# Fitting a minibinder to a bacterial PIN domain

The surface this binder covers is mostly helical, with nonpolar and aromatic side chains lying among acidic and basic ones. It belongs to a bacterial PIN domain-containing protein, and the sequence shown may be just one domain of that protein.

Target sequence: MSFMKGGRVFLDTNVVVYAYDVSAGDKHSIAEDIIDGLWRSGVGIISVQVLTEFFVTITTKIPNPMDKDTVREIVRDFLKWDVVVNDGESILKAIDIHQRYQYSFRDSMIIQSAIKGNAALLLSEDLSDGQTIEGVRIRNPFVEITRTS

Starting binder, 67 residues: GEKKLAQRLIDLILDGEIQGPEDIRRSVEEVFRILRKDPLAFAQHALRLRRILWYAEQRGVDPDVSN

The structures and binding effects described here are all computed predictions, with no experimental measurement behind them. The starting binder meets the target through its third helix. Each round makes a mutation in the running best and is compared with it.

## The third helix

Q: What happens when the binder's third helix receives L47P?

A: Predicted binding is about the same, and the starting design remains the running best. L47 rests against target Y20, E32, I35 and D36, whereas proline keeps only Y20. The binder shifts, bringing its Q7 into a hydrogen bond with target T70 and its D11 against target E73. These new contacts may offset the lost packing.

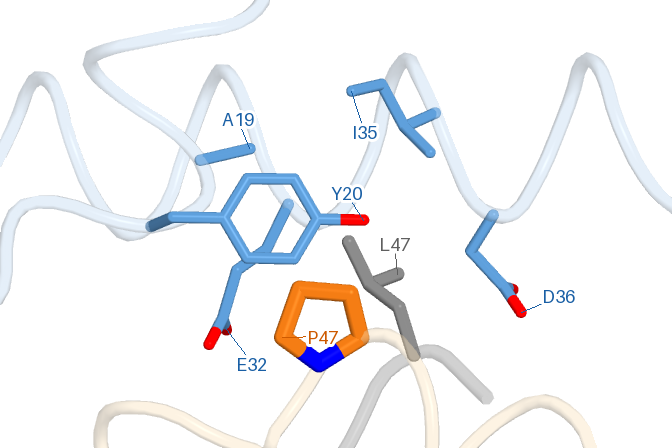
L47P beside target A19, Y20, E32, I35 and D36, with the old side chain in gray, the new one in orange and target residues in blue. Here and below, any dashes link polar atoms that lie close in one sampled model; a bond that most other predictions lack is treated as absent in the text.

Q: How does a polar amide fare at the same position, with L47N?

A: Computed binding goes down sharply. Leucine's contacts give way to a complex that cannot be modelled reliably. Asparagine is close to leucine in size, so the likely problem is polarity: burying an amide beside target Y20 and I35 would cost it hydrogen bonds to water.

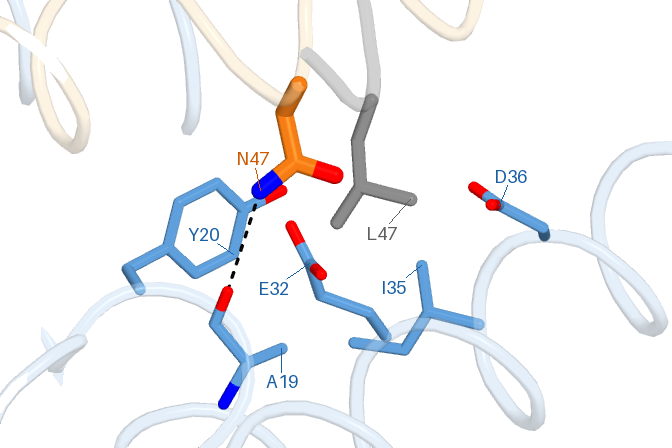
L47N with target A19, Y20, E32, I35 and D36.

Q: What does R50P do, about one turn along the helix?

A: It brings a large predicted loss. Binder R50 forms a salt bridge with target E32, and the proline variant has no dependable placement. Proline removes both the positive charge and a backbone hydrogen-bond donor, and either could matter here.

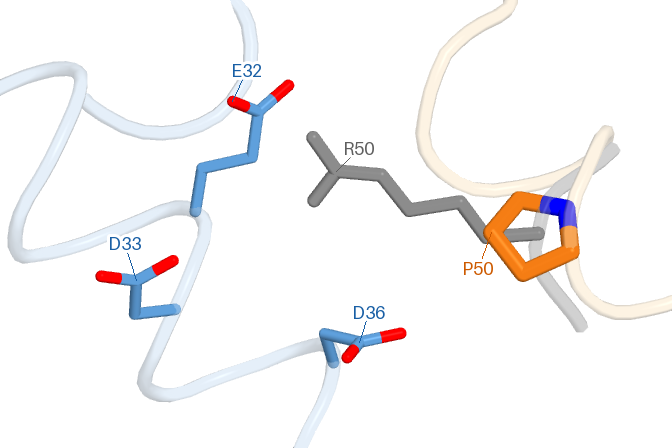
R50P with target E32, D33 and D36.

Q: What comes of the aromatic substitution L47F?

A: The variant is predicted to bind worse, and its position on the target becomes uncertain. Phenylalanine is nonpolar, but its broad, rigid ring may not fit where leucine nestles against target Y20 and I35.

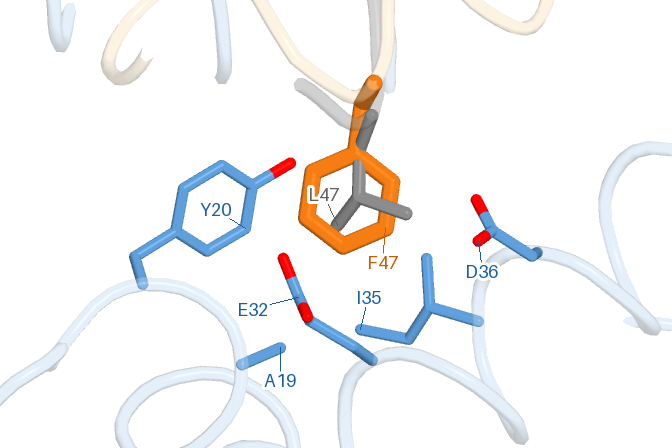
L47F among target A19, Y20, E32, I35 and D36.

Q: How does the binder respond to a positive charge, with L47R?

A: It comes out far behind in the prediction, with no trustworthy bound arrangement. Target E32 and D36 might look like partners for arginine, but the original leucine also touches Y20 and I35. That partly nonpolar setting probably suits a long, charged side chain poorly.

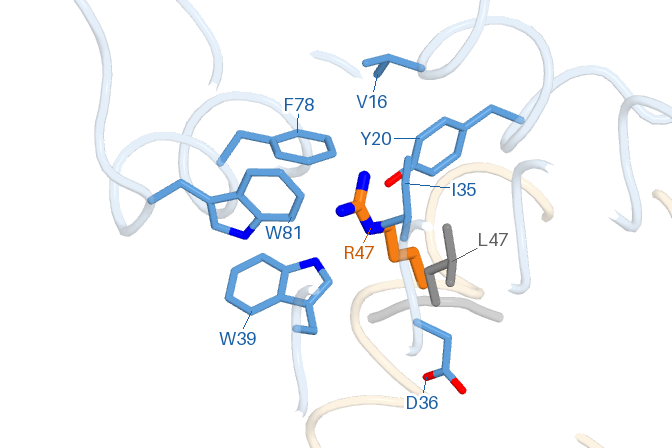
L47R laid onto the earlier design's pose, with target V16, Y20, I35, D36, W39, F78 and W81.

Q: What is the effect of L47K?

A: Predicted binding is much weaker, and no clear set of contacts replaces leucine's. Lysine is slimmer than arginine at its tip, yet fares similarly. This suggests that burying a charge here costs more than the target's nearby acids can repay.

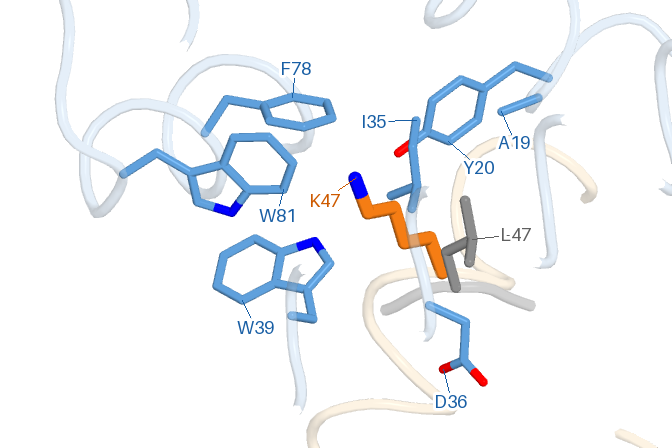
L47K overlaid on the earlier design's pose, with target A19, Y20, I35, D36, W39, F78 and W81.

Q: One turn earlier in the helix, what does Q44Y do?

A: Computed binding goes down. Binder Q44 lies against target M66, while the tyrosine variant cannot be placed with confidence. Aromatic rings often pair well with methionine, but this one may be too bulky or rigid for the space.

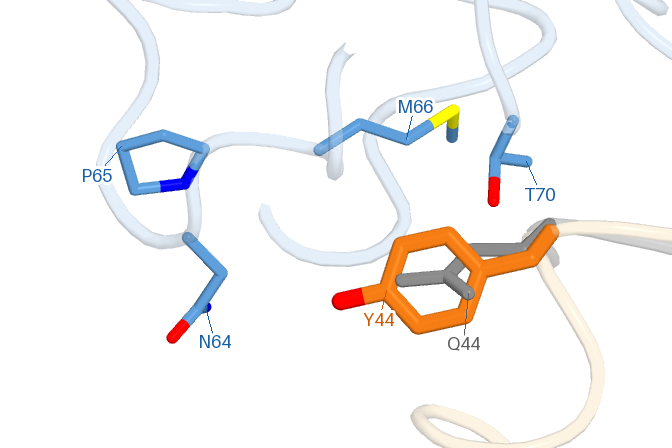
Q44Y with target N64, P65, M66 and T70.

Q: How does Q44L compare with the running best?

A: It is a predicted loss, again leaving the bound arrangement unclear. Leucine could in principle take over the contact with target M66. Since both tyrosine and leucine fall behind, glutamine's flexible shape or amide tip may be what suits this site.

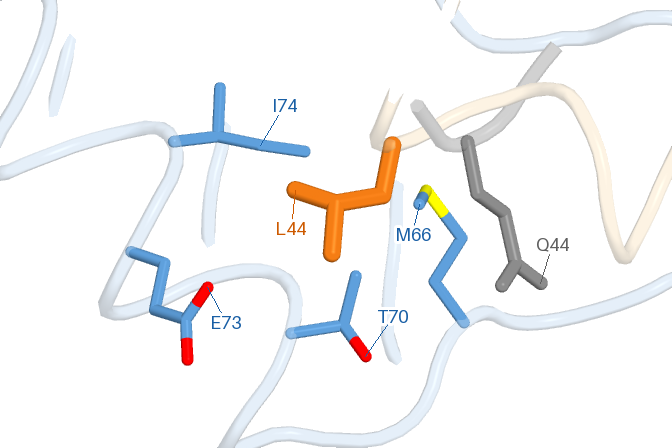
Q44L with target M66, T70, E73 and I74.

## The binder's N-terminal end and the interface rim

Q: What follows from K3L, near the start of the first helix?

A: A large predicted gain follows, and this becomes the running best. Neither lysine nor leucine holds a steady target contact here, so direct contacts do not explain it. Elsewhere, binder Q7 gains a hydrogen bond to target T70 and binder D15 a salt bridge to target R76, though binder D11 nears the like-charged target E73. Binder L40 and R48 lose packing against target V22 and D77, respectively. Leucine may help the first helix settle alongside the target.

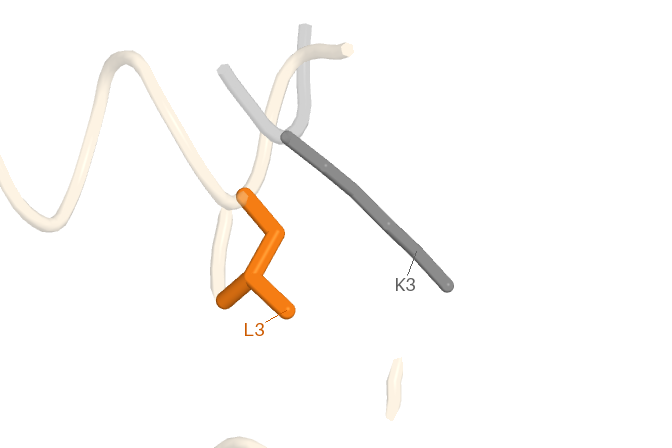
K3L with the old binder laid onto the new pose and no target residue close enough to draw.

Q: With K3L carried forward, what does A43F do in the third helix?

A: Predicted binding is weaker. Binder A43 sits against V22 in a target loop, whereas phenylalanine only grazes target V22 and E32. The small methyl group seems to fit this spot more closely than a ring can.

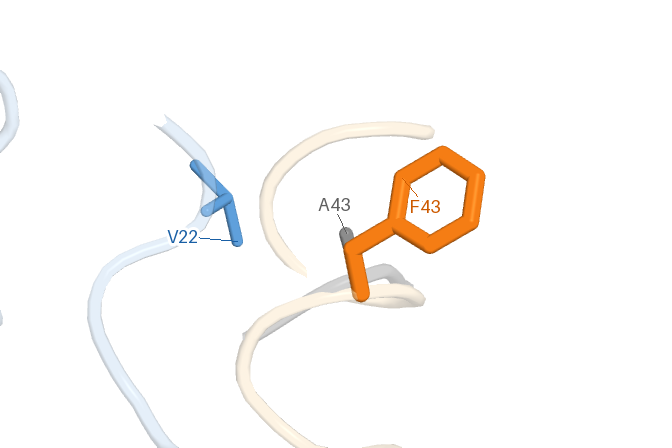
A43F beside target V22.

## The face of the first helix

Q: What happens when Q7N shortens a side chain by one carbon?

A: Computed binding goes up, and Q7N joins K3L in the running best. Both amides hydrogen-bond to target T70. The differences lie nearby: binder L3 now touches target D67, and binder D11 gains a salt bridge to target R76 while also approaching the acidic target D77. The shorter side chain may let the helix sit more snugly.

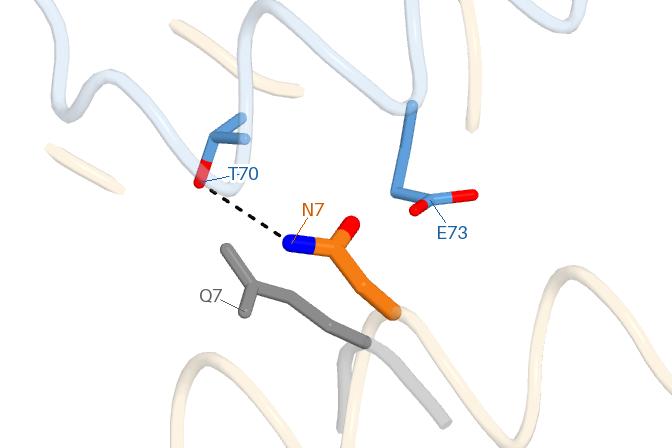
Q7N with target T70 and E73.

Q: How does exchanging an acid for an amide, D11N, affect the design?

A: It comes out ahead in the prediction, making K3L/Q7N/D11N the running best. Binder D11 pairs with target R76 but lies close to two negative charges, target E73 and D77. Asparagine gives up that salt bridge and hydrogen-bonds to E73. Relief from repulsion, together with the new bond, plausibly outweighs the lost pairing.

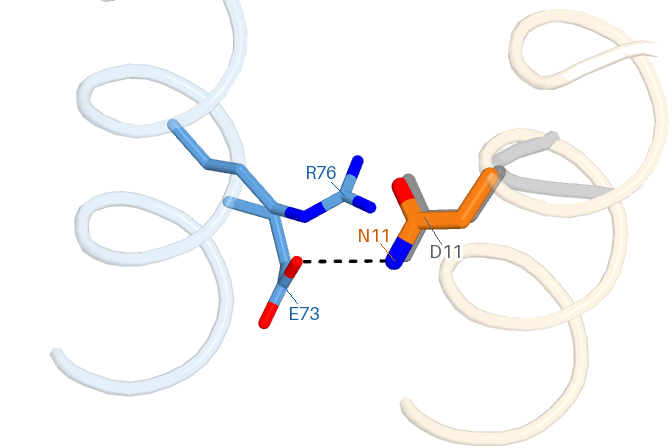
D11N with target E73 and R76.

Q: Further along this helix, what is the result of L14Q?

A: The design is predicted to bind worse. Binder L14 only brushes target D77 and K80, and glutamine adds a hydrogen bond to D77. Meanwhile binder R50 loses its packing against target E32, and binder R51 is no longer near the like-charged target K80. A hydrogen bond that competes with water may be worth too little to cover the lost packing.

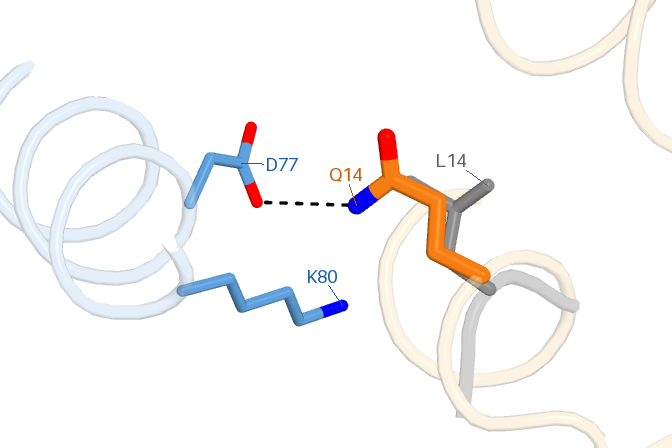
L14Q with target D77 and K80.

Q: What does lengthening an acidic side chain with D15E do?

A: Computed binding is essentially level, so the running best keeps D15. Aspartate forms salt bridges with target R76 and K80, while glutamate makes only faint contact with them. Binder R48 gains packing against target I74, which may compensate.

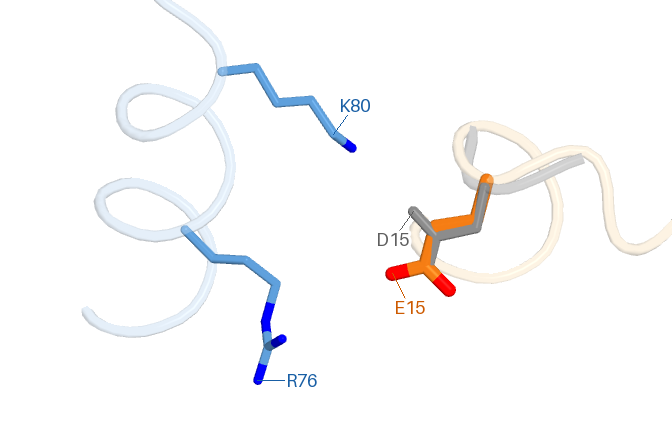
D15E with target R76 and K80.

## Polar and charged positions across both helices

Q: Back in the third helix, how does A46N fare?

A: The prediction shows no clear change, and the mutation is not kept. Alanine scarcely reaches target E32, whereas asparagine lies against it and forms a hydrogen bond. Binder R50 loses its own packing against E32, so one contact appears to be traded for another.

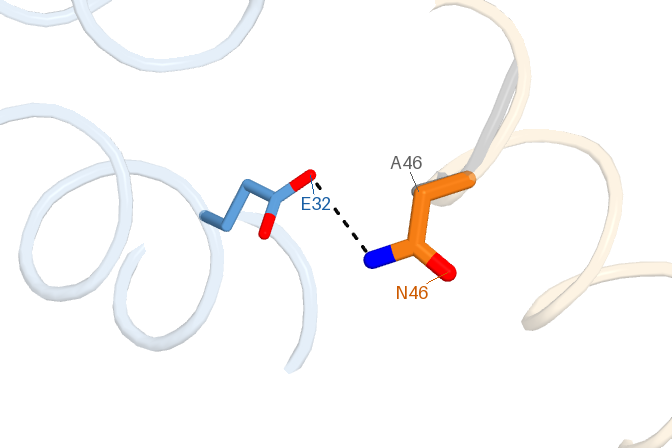
A46N beside target E32.

Q: What happens when D15W puts a large aromatic group on the first helix?

A: Computed binding drops steeply. Tryptophan rests against target R76 and K80 but cannot reproduce aspartate's salt bridges. The backbone of binder L14 gains a hydrogen bond to target K80, while binder K4 loses its salt bridge to target D69 and binder R50 its packing against target E32. Since glutamate is tolerated without firm salt bridges, the cause may be the missing negative charge, the added bulk or both.

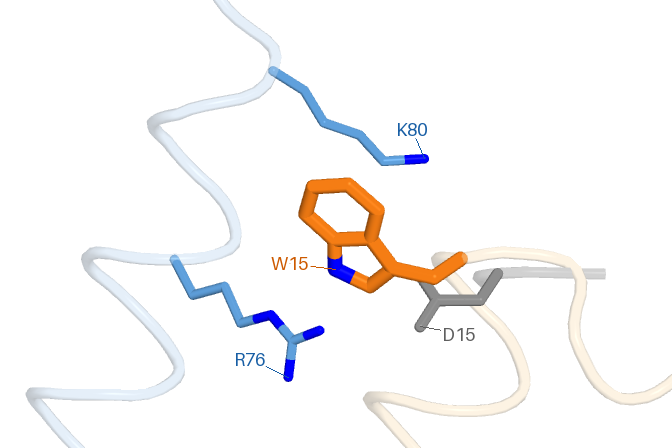
D15W with target R76 and K80.

Q: One turn earlier, what is the effect of N11H?

A: The variant comes out behind in the prediction. Asparagine hydrogen-bonds to target E73, whereas histidine bonds to and leans against target R76. Binder D15 loses its salt bridge to that arginine, and binder R50 its packing against target E32. Histidine appears to take a partner away from its neighbor.

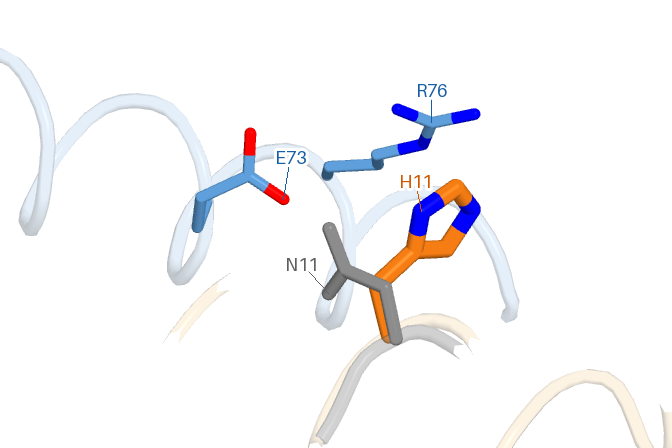
N11H with target E73 and R76.

Q: What does R51V do in the third helix?

A: Predicted binding is far weaker. Binder R51 lies against target W39 and forms a salt bridge with target D77, despite the nearby positive charge of target K80. Valine keeps only the W39 contact. Binder N11, L14 and R48 gain some packing, but binder L47 and R50 lose theirs against target E32, as does R48 against target E73. The missing salt bridge is a likely cause, and valine's poor fit to helical backbones may contribute.

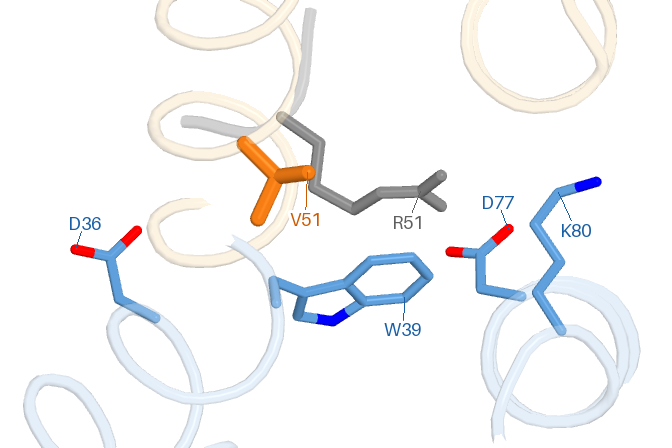
R51V with target D36, W39, D77 and K80.

## The whole interface

The best design overall is K3L/Q7N/D11N. It is predicted to bind far better than the starting binder, and its interface is modelled with confidence.

Final sequence: GELKLANRLINLILDGEIQGPEDIRRSVEEVFRILRKDPLAFAQHALRLRRILWYAEQRGVDPDVSN

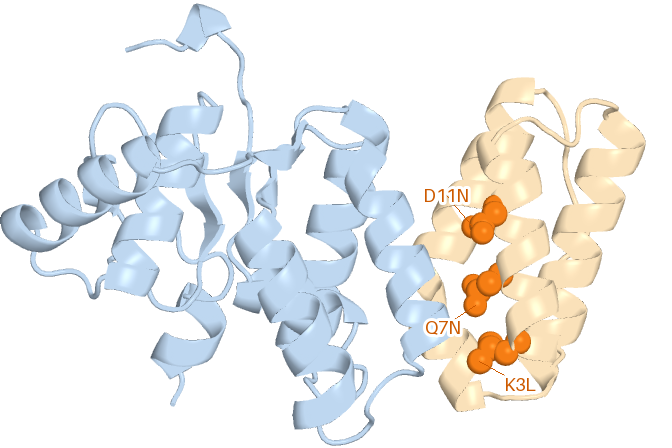
The whole final complex, with the target in pale blue, the binder in pale orange and the side chains of K3L/Q7N/D11N as orange spheres.

The predictions favor keeping the third helix as the core of the interface. Binder position 47 suits a compact nonpolar side chain against target Y20 and I35: leucine fits, proline is tolerated with a shifted pose, and the polar, charged and aromatic replacements all fall behind. Position 43 favors alanine over a large ring. Position 44 favors glutamine, which in the final model touches target M66 and hydrogen-bonds to the backbone of target N64.

Arginines meet the surrounding acids. Binder R50 pairs with target E32, D33 and D36, and binder R48 and R51 with target D77. Binder L40, H45 and W54 add packing against target N64, T70 and R40, respectively, though these three and R48 are untested by mutation.

On the first helix, the predictions favor leucine at position 3, short neutral amides at 7 and 11 for target T70 and E73, and an acid at 15 near target R76 and K80. Binder K4 adds a salt bridge to target D69. They argue against an acid at 11, glutamine at 14, rings at 11 or 15, proline at 50 and valine at 51, and against adding a contact at the expense of one the binder already makes.